# Fitting a nanobody to the helical face of an HPt domain

The target, an HPt domain-containing protein from Erythrobacteraceae, posed a problem of mixed chemistry. Its helices displayed greasy side chains beside charged and polar ones, so a binder had to cover hydrocarbon without stranding groups that need water or a hydrogen-bond partner.

Target: MKGRPPVDDPIEEETDPELRALFEQRRQASLDAVDAALASHSIDAEQKQEIAELLHQVTGVAAYFGEADLGERCRVDERRLLQSADQQETRQLLEMLRPRLAGCETPPS

Starting nanobody: QVQLVESGGGLVQPGGSLRLSCAASGFTPDLPLMAWFRQAPGKEREGVSWLFVDYDYATYVDSVKDRFTISRHNANNTVYLQMNMLKPEDTAIYYCAAADRVDGIDLNGGFYYWGQGTQVTVSS

A model of the two together, with the target as the first chain:
Amino acid sequence: MKGRPPVDDPIEEETDPELRALFEQRRQASLDAVDAALASHSIDAEQKQEIAELLHQVTGVAAYFGEADLGERCRVDERRLLQSADQQETRQLLEMLRPRLAGCETPPS
Amino acid sequence: QVQLVESGGGLVQPGGSLRLSCAASGFTPDLPLMAWFRQAPGKEREGVSWLFVDYDYATYVDSVKDRFTISRHNANNTVYLQMNMLKPEDTAIYYCAAADRVDGIDLNGGFYYWGQGTQVTVSS
């Protein structure tokens, strides 16, 4: 049951710059971890766990900052990453995730 | 499957203090955002305080800033609202609210989980 109350925008994005900076720091840390993993010869379980934990911190508050699409994507990708056993699948997932973390516009393709 | 239960409300004189508690239970609750709301008689429900758990960061509506403190003990899944320097205008039913990562935050920042409320009355 999704008996949600009506929602005003809970906080204007500009009203708490310290909170915004904390969110962006977690987002950047996630991007850095993804880049490090993609640069590795083999992506191991520890790297996947590290990335999943960082994505976890992004998903928790992304909608609050007007980044609901990013939050939903990170939540889905966190789960997929932890379930992936194949190196090629893992790399493809991270390659698709990276532009969302970087804040890139919709892919041109 | 999160249940929120508030306690700690009561009758207090102006200038007094109360500490509200919100116990969160259920299967492995992961609650990145927890909040307190209040509803005074004849008024709409309003947000009071928000705790961003992963960031250990709290924010407040201006009318309670410097008087109220939201906090959480990591070991017991309990959120507190310490209310100091209480005024008659703080009289309200106080509600604990929470969002989880699955159902709680992705739909425009709405809160899925609400407690039943605890009454706070500030009266001379």

All structures and outcomes here came from computer prediction, and none from experiment. Numbering ran sequentially along each chain, without an antibody scheme. Each step made swaps in the template, the best binder so far; the residues it contacted always belonged to the target.

## The binding loops

Step 1 combined P32W, F52L and Y57L. The binder's Pro32 had rested on Gly60, Phe52 on Leu19, Val61 and Tyr64, and Tyr57 on Glu18, Leu19, Leu22 and its hydrogen-bond partner Asp16. The prediction was a large regression from the template. No reliable pose emerged; removing two contacting rings may have cost too much.

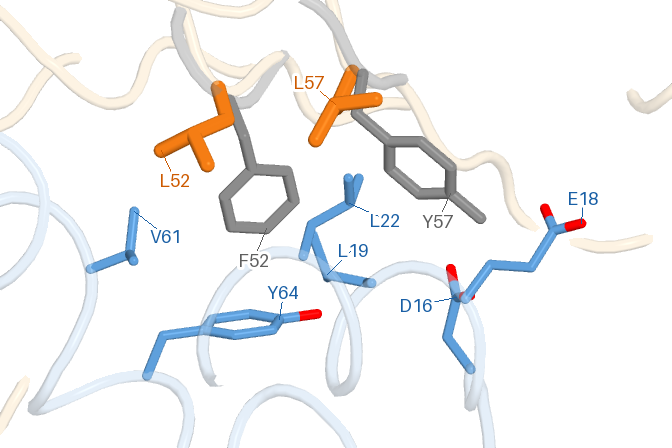
Y57L and F52L, overlaid on the earlier pose near target Asp16, Leu19 and Tyr64, with old side chains gray, new ones orange and target residues blue. Throughout, dashed lines are the polar contacts of just the one model drawn; the text goes by what most predictions agree on, which may be fewer bonds.

Step 2 joined Y57L to P32G and L107I, whose leucine had touched Arg4. With these introduced, we saw looser predicted binding. The placement was again uncertain. Leucine could not supply Tyr57's hydrogen bond, one possible cause.

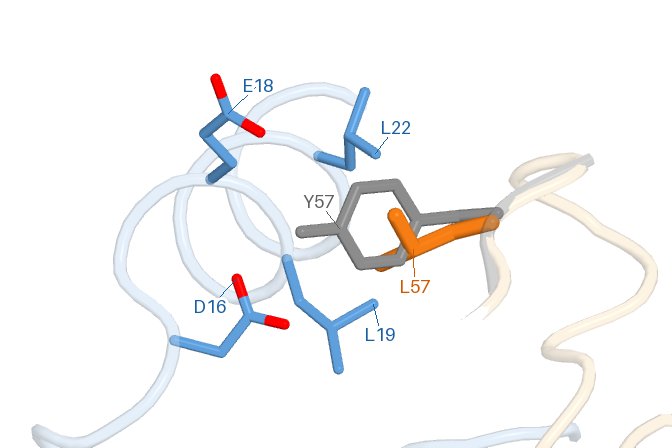
Y57L, overlaid on the earlier pose beside target Asp16, Glu18, Leu19 and Leu22.

Step 3 tried F52L with G104R and G110F, replacing glycines that had scarcely met the target. The model suggested a less potent binder, with no dependable pose. Either the lost ring or new bulk in CDR3 could have been responsible.

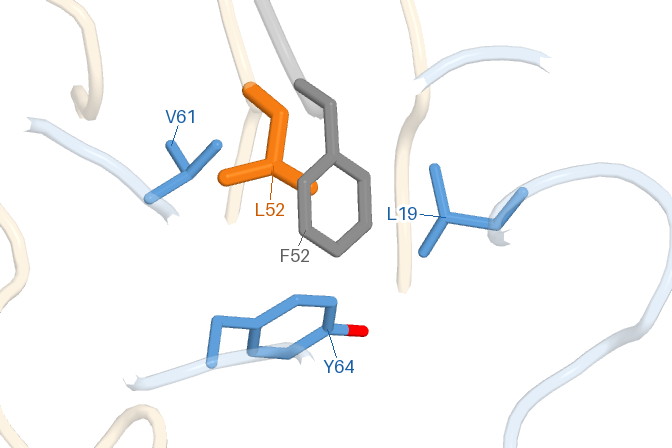
F52L beside target Leu19, Val61 and Tyr64.

Step 4 made R101Y, G104S and I105P. The binder's Arg101 had hydrogen-bonded to His56 and touched Gly60, Gly104 had lacked a steady partner, and Ile105 had lain on Ala63. The computed binding call was an improvement, and all three swaps entered the template. In a shifted pose, Tyr101 met Arg75, while Ser104 and Pro105 grazed Ala63 and Tyr64. The binder's Asp30 gained packing on His56, and Val102 packed on Val61 and formed a backbone-to-backbone hydrogen bond with Gly60. The reshaped loop probably sat closer against the helix, where glycine leaves the backbone accessible.

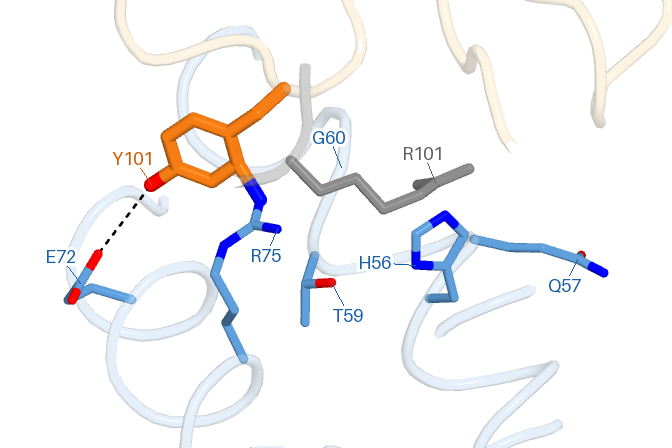
R101Y near target His56, Gly60 and Arg75.

## The patch around target Leu22 and Val61

Step 5 brought P32A, Y55F and D100K. The binder's Pro32 had touched Gly60, and Asp100 nothing consistently. Tyr55 had covered Leu19, Leu22, Phe23, Arg26 and Val61, hydrogen-bonding to the backbone of Gln57. According to the prediction, this variant bound better, and it became the template. The pose shifted, but Ala32 and Phe55 kept the old packing and Lys100 stayed free. The hydroxyl's bond seemed dispensable, though the contacts did not explain the gain.

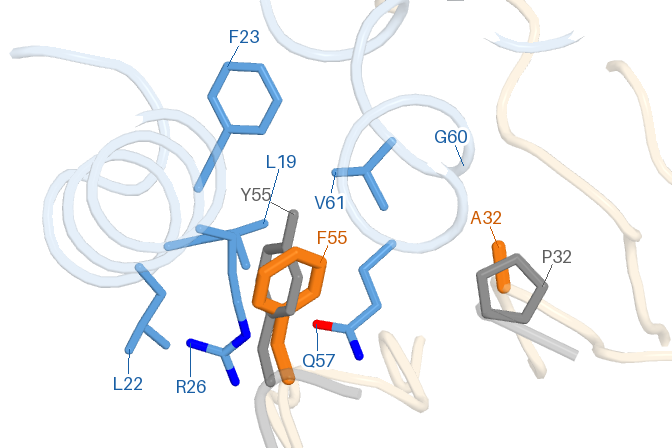
Y55F and P32A with target Leu19, Leu22, Phe23, Gly60 and Val61.

Step 6 made D54R, F55Q and Y57S, replacing binder residues that had touched Gln57, the greasy patch and the Asp16 edge, respectively. The computed result was a regression. In a different pose, Arg54 lacked a steady partner, Gln55 moved to the target's Thr59, Gly60 and Ala63, and Ser57 reached His56 and Gly60's backbone. Polar replacements apparently could not hold the patch.

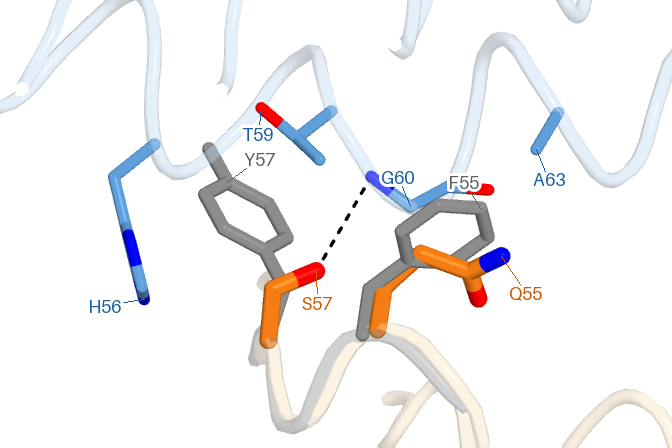
F55Q and Y57S near target His56, Thr59, Gly60 and Ala63, with the old binder overlaid on the new pose.

Step 7 paired F55L, on the patch, with P105L, where proline had grazed Ala63 and Tyr64. Predicted binding became much looser. The pose shifted and Tyr57 gained Leu22, but Leu55 held only Leu22 and Arg26, and Leu105 merely brushed Ala63. Greasiness without a ring's reach seemed insufficient.

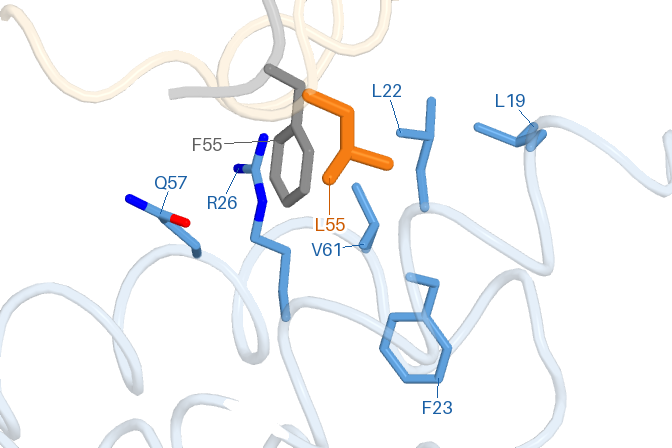
F55L against target Leu19, Leu22, Phe23, Arg26 and Val61.

Step 8 combined F55Y, on the patch, with T59R, where the binder's threonine had barely reached Asp16. The model rated the binder about equally potent, so the template stayed. Tyr55 kept the packing and regained the bond to Gln57's backbone; Arg59 made a salt bridge with Asp16 and hydrogen-bonded to Tyr64. Shedding water from these polar groups may have offset their new bonds.

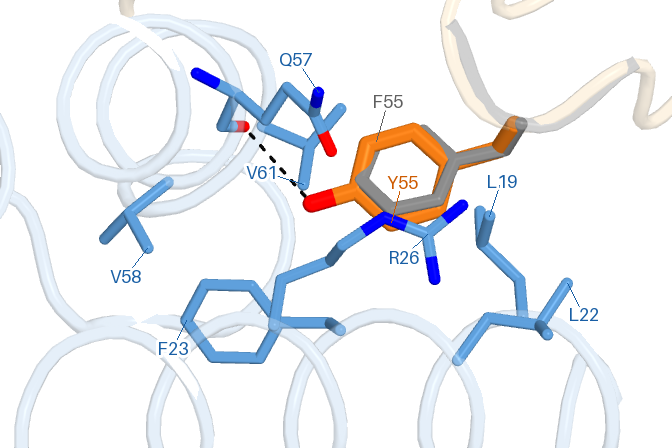
F55Y with target Leu19, Phe23, Gln57 and Val61.

Step 9 made F55Q and Y101F, removing the ring from the patch and the hydroxyl from a tyrosine lying on Gly60 and Arg75. The computed call was greatly weakened binding. No trustworthy pose remained. An amide on the greasy patch was the likelier problem, though neither swap was isolated.

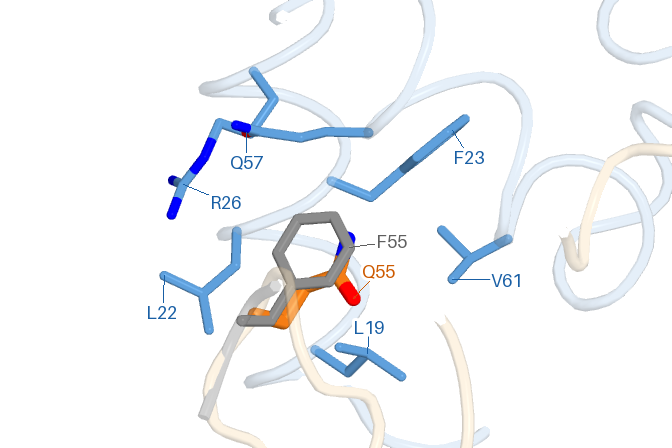
F55Q, overlaid on the earlier pose near target Leu19, Leu22, Phe23 and Val61.

Step 10 tried F55Y, Y101R and P105A, at the patch, the Gly60 and Arg75 contact, and the light Ala63 and Tyr64 contact. By prediction, this variant bound far worse. The pose differed: Tyr55 still covered the patch, but Arg101 returned to His56 and Ala105 only grazed Ala63. Since F55Y had been tolerated in step 8, suspicion fell on CDR3.

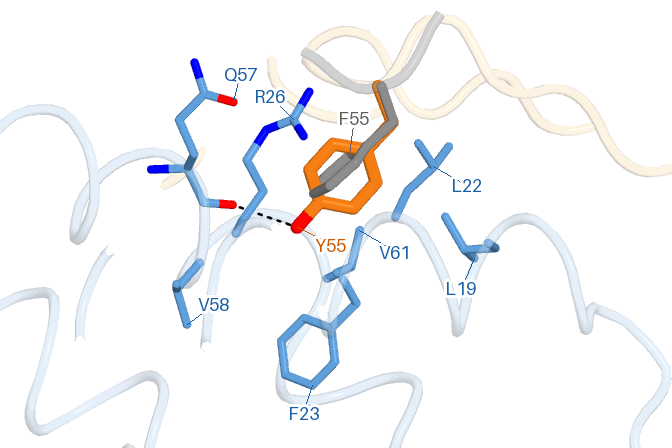
F55Y beside target Leu22, Phe23, Arg26 and Gln57.

## The polar rim

Step 11 combined Y57R, D103E and L107F. The binder's Tyr57 had bonded to Asp16 and packed on Glu18 and Leu19, Asp103 had brushed Ala63, and Leu107 now lay on Tyr64. The prediction was a large regression, without a credible pose. Arginine might have suited the acidic edge, but perhaps could not replace the ring's packing.

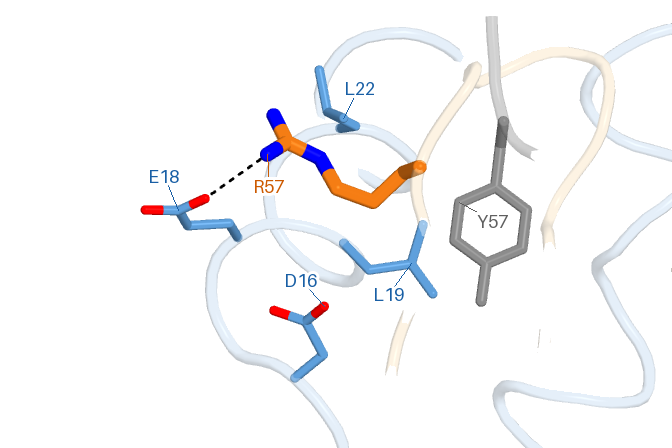
Y57R near target Asp16, Glu18, Leu19 and Leu22.

Step 12 paired D54N with D103E; the old aspartates had packed on Gln57 and grazed Ala63, respectively. We saw tighter predicted binding, and both swaps joined the template. Asn54 kept Gln57 and hydrogen-bonded through its backbone to Arg26, Phe55 gained Gln57, and Glu103 still only grazed Ala63. Removing a negative charge near the target's Glu53 plausibly helped.

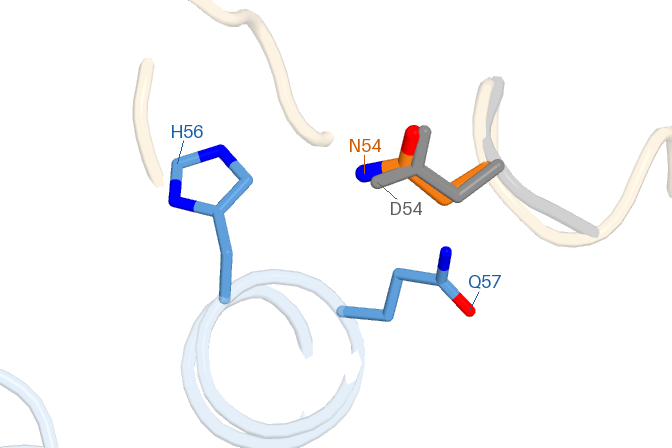
D54N beside target His56 and Gln57.

Step 13 made N54D, F55Y and S104Q, where the old residues had met Arg26 and Gln57, the patch, and the fringe of Ala63 and Tyr64. The model suggested reduced potency. Tyr55 bonded to Gln57's backbone and Gln104 changed little. Asp54 lost the Arg26 bond and sat near Glu53, supporting the idea of repulsion. The binder's Thr59 also lost a hydrogen bond to Asp16.

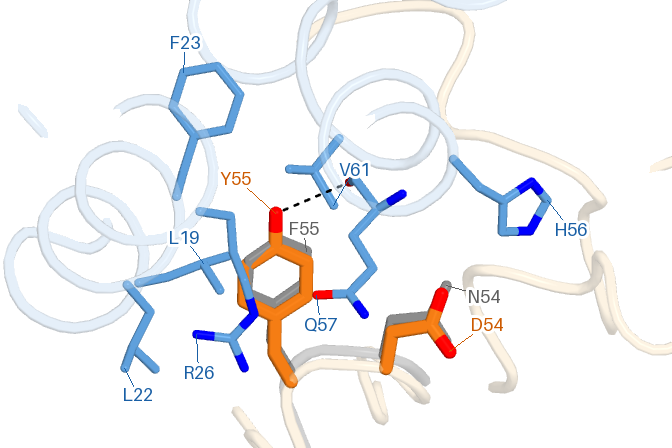
F55Y and N54D with target Phe23, Arg26, His56 and Gln57.

Step 14 combined F55Q and Y57L, at the patch and its Asp16 edge, with V102L, whose valine had bonded to Gly60 and packed on Val61 and Tyr64. The computed call was severely weakened binding. No pose was convincing, perhaps because three central contacts were disturbed together.

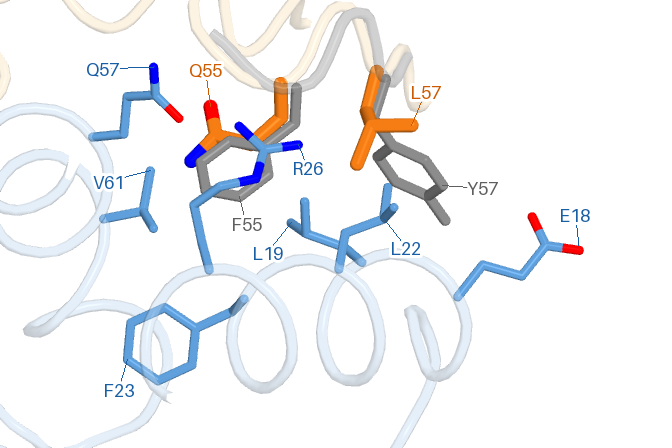
F55Q and Y57L, overlaid on the earlier pose near target Glu18, Leu19, Leu22 and Phe23.

## CDR3 and its surroundings

Step 15 made D30E, S104Y and L107I. The binder's Asp30 had packed on His56, Ser104 had skimmed Ala63 and Tyr64, and Leu107 had rested on Tyr64. This variant was predicted to bind far worse. Tyr104 packed on Ala63 and Tyr64, but the pose shifted, Glu30 lost His56, and Ile107 barely reached Tyr64. The new contact apparently could not repay such losses.

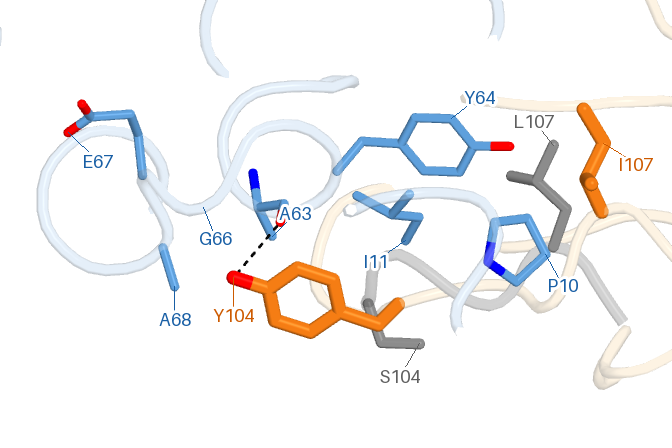
S104Y and L107I near target Ala63, Tyr64 and Gly66.

Step 16 brought F55L, Y101W and S104R, at the patch, the Gly60 and Arg75 contact, and the Ala63 fringe. The computed result was a large regression. Leu55 lost Leu19, Phe23 and Arg26, Trp101 kept only Arg75, and Arg104 touched its neighbors lightly. Asn54 traded its Arg26 bond for one to His56's backbone, while the Thr59 and Val102 bonds to the target vanished. Both a thinner patch contact and a bulkier CDR3 may have contributed.

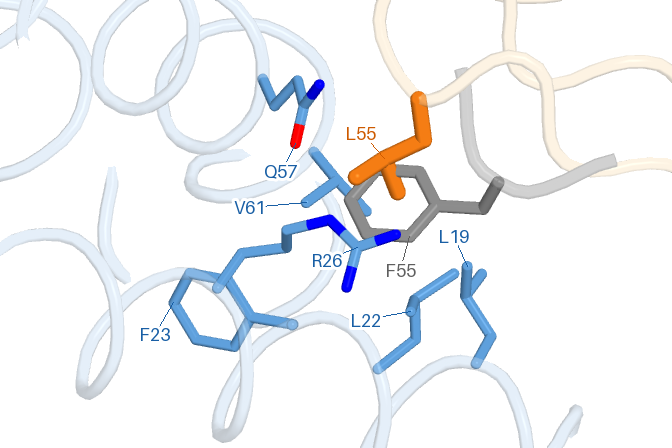
F55L against target Leu22, Phe23, Gln57 and Val61.

Step 17 introduced A99P and F111P, neither at a position with steady target contact. Predicted binding became much looser. The prolines stayed clear of the target, yet the pose shifted, Tyr101 lost Gly60 and Arg75, and Val102 lost its backbone bond. Proline restricts the backbone and lacks an amide hydrogen, so these swaps probably distorted the loop's base.

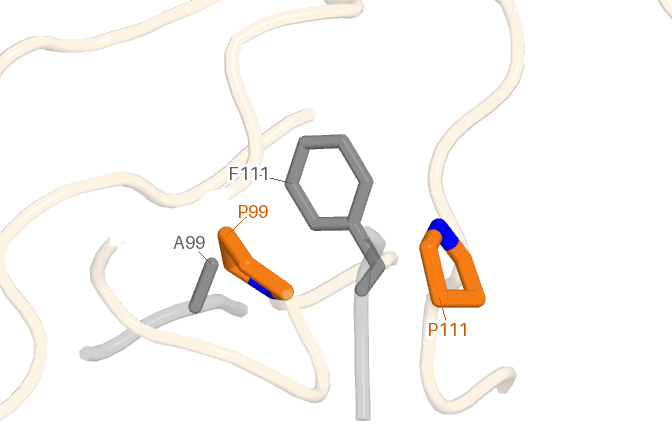
A99P and F111P, with no target residue close enough to be drawn.

## What the target asked of a binder

The best design came from step 12, carrying P32A, D54N, Y55F, D100K, R101Y, D103E, G104S and I105P. It was predicted to bind far better than the start, with moderate confidence in its interface.

Final nanobody: QVQLVESGGGLVQPGGSLRLSCAASGFTPDLALMAWFRQAPGKEREGVSWLFVNFDYATYVDSVKDRFTISRHNANNTVYLQMNMLKPEDTAIYYCAAAKYVESPDLNGGFYYWGQGTQVTVSS

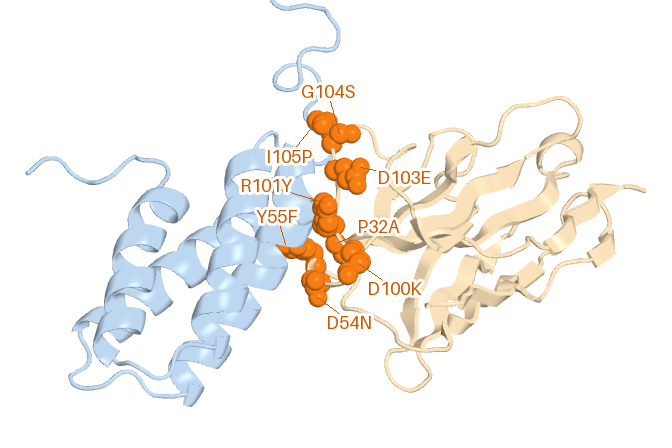
The final complex, target pale blue and binder pale orange, with side chains that differ from the start as orange spheres.

Although every step changed several positions, the predictions consistently favored aromatic rings in CDR2: Phe52 over the target's Leu19, Val61 and Tyr64; phenylalanine or tyrosine at 55 over Leu19, Leu22, Phe23 and Val61; and Tyr57 where that patch met Asp16. They preferred neutral Asn54 near the target's Glu53, and retained Asp30 on His56 and a small Ala32 against Gly60.

In CDR3, they favored Tyr101 against the target's Arg75, Val102 bonded to Gly60's backbone, and Leu107 on Tyr64, with compact Ser104 and Pro105 between. They argued against aliphatic or polar replacements for the CDR2 rings, charge at 54, bulk at 104, and paired prolines at the base of CDR3.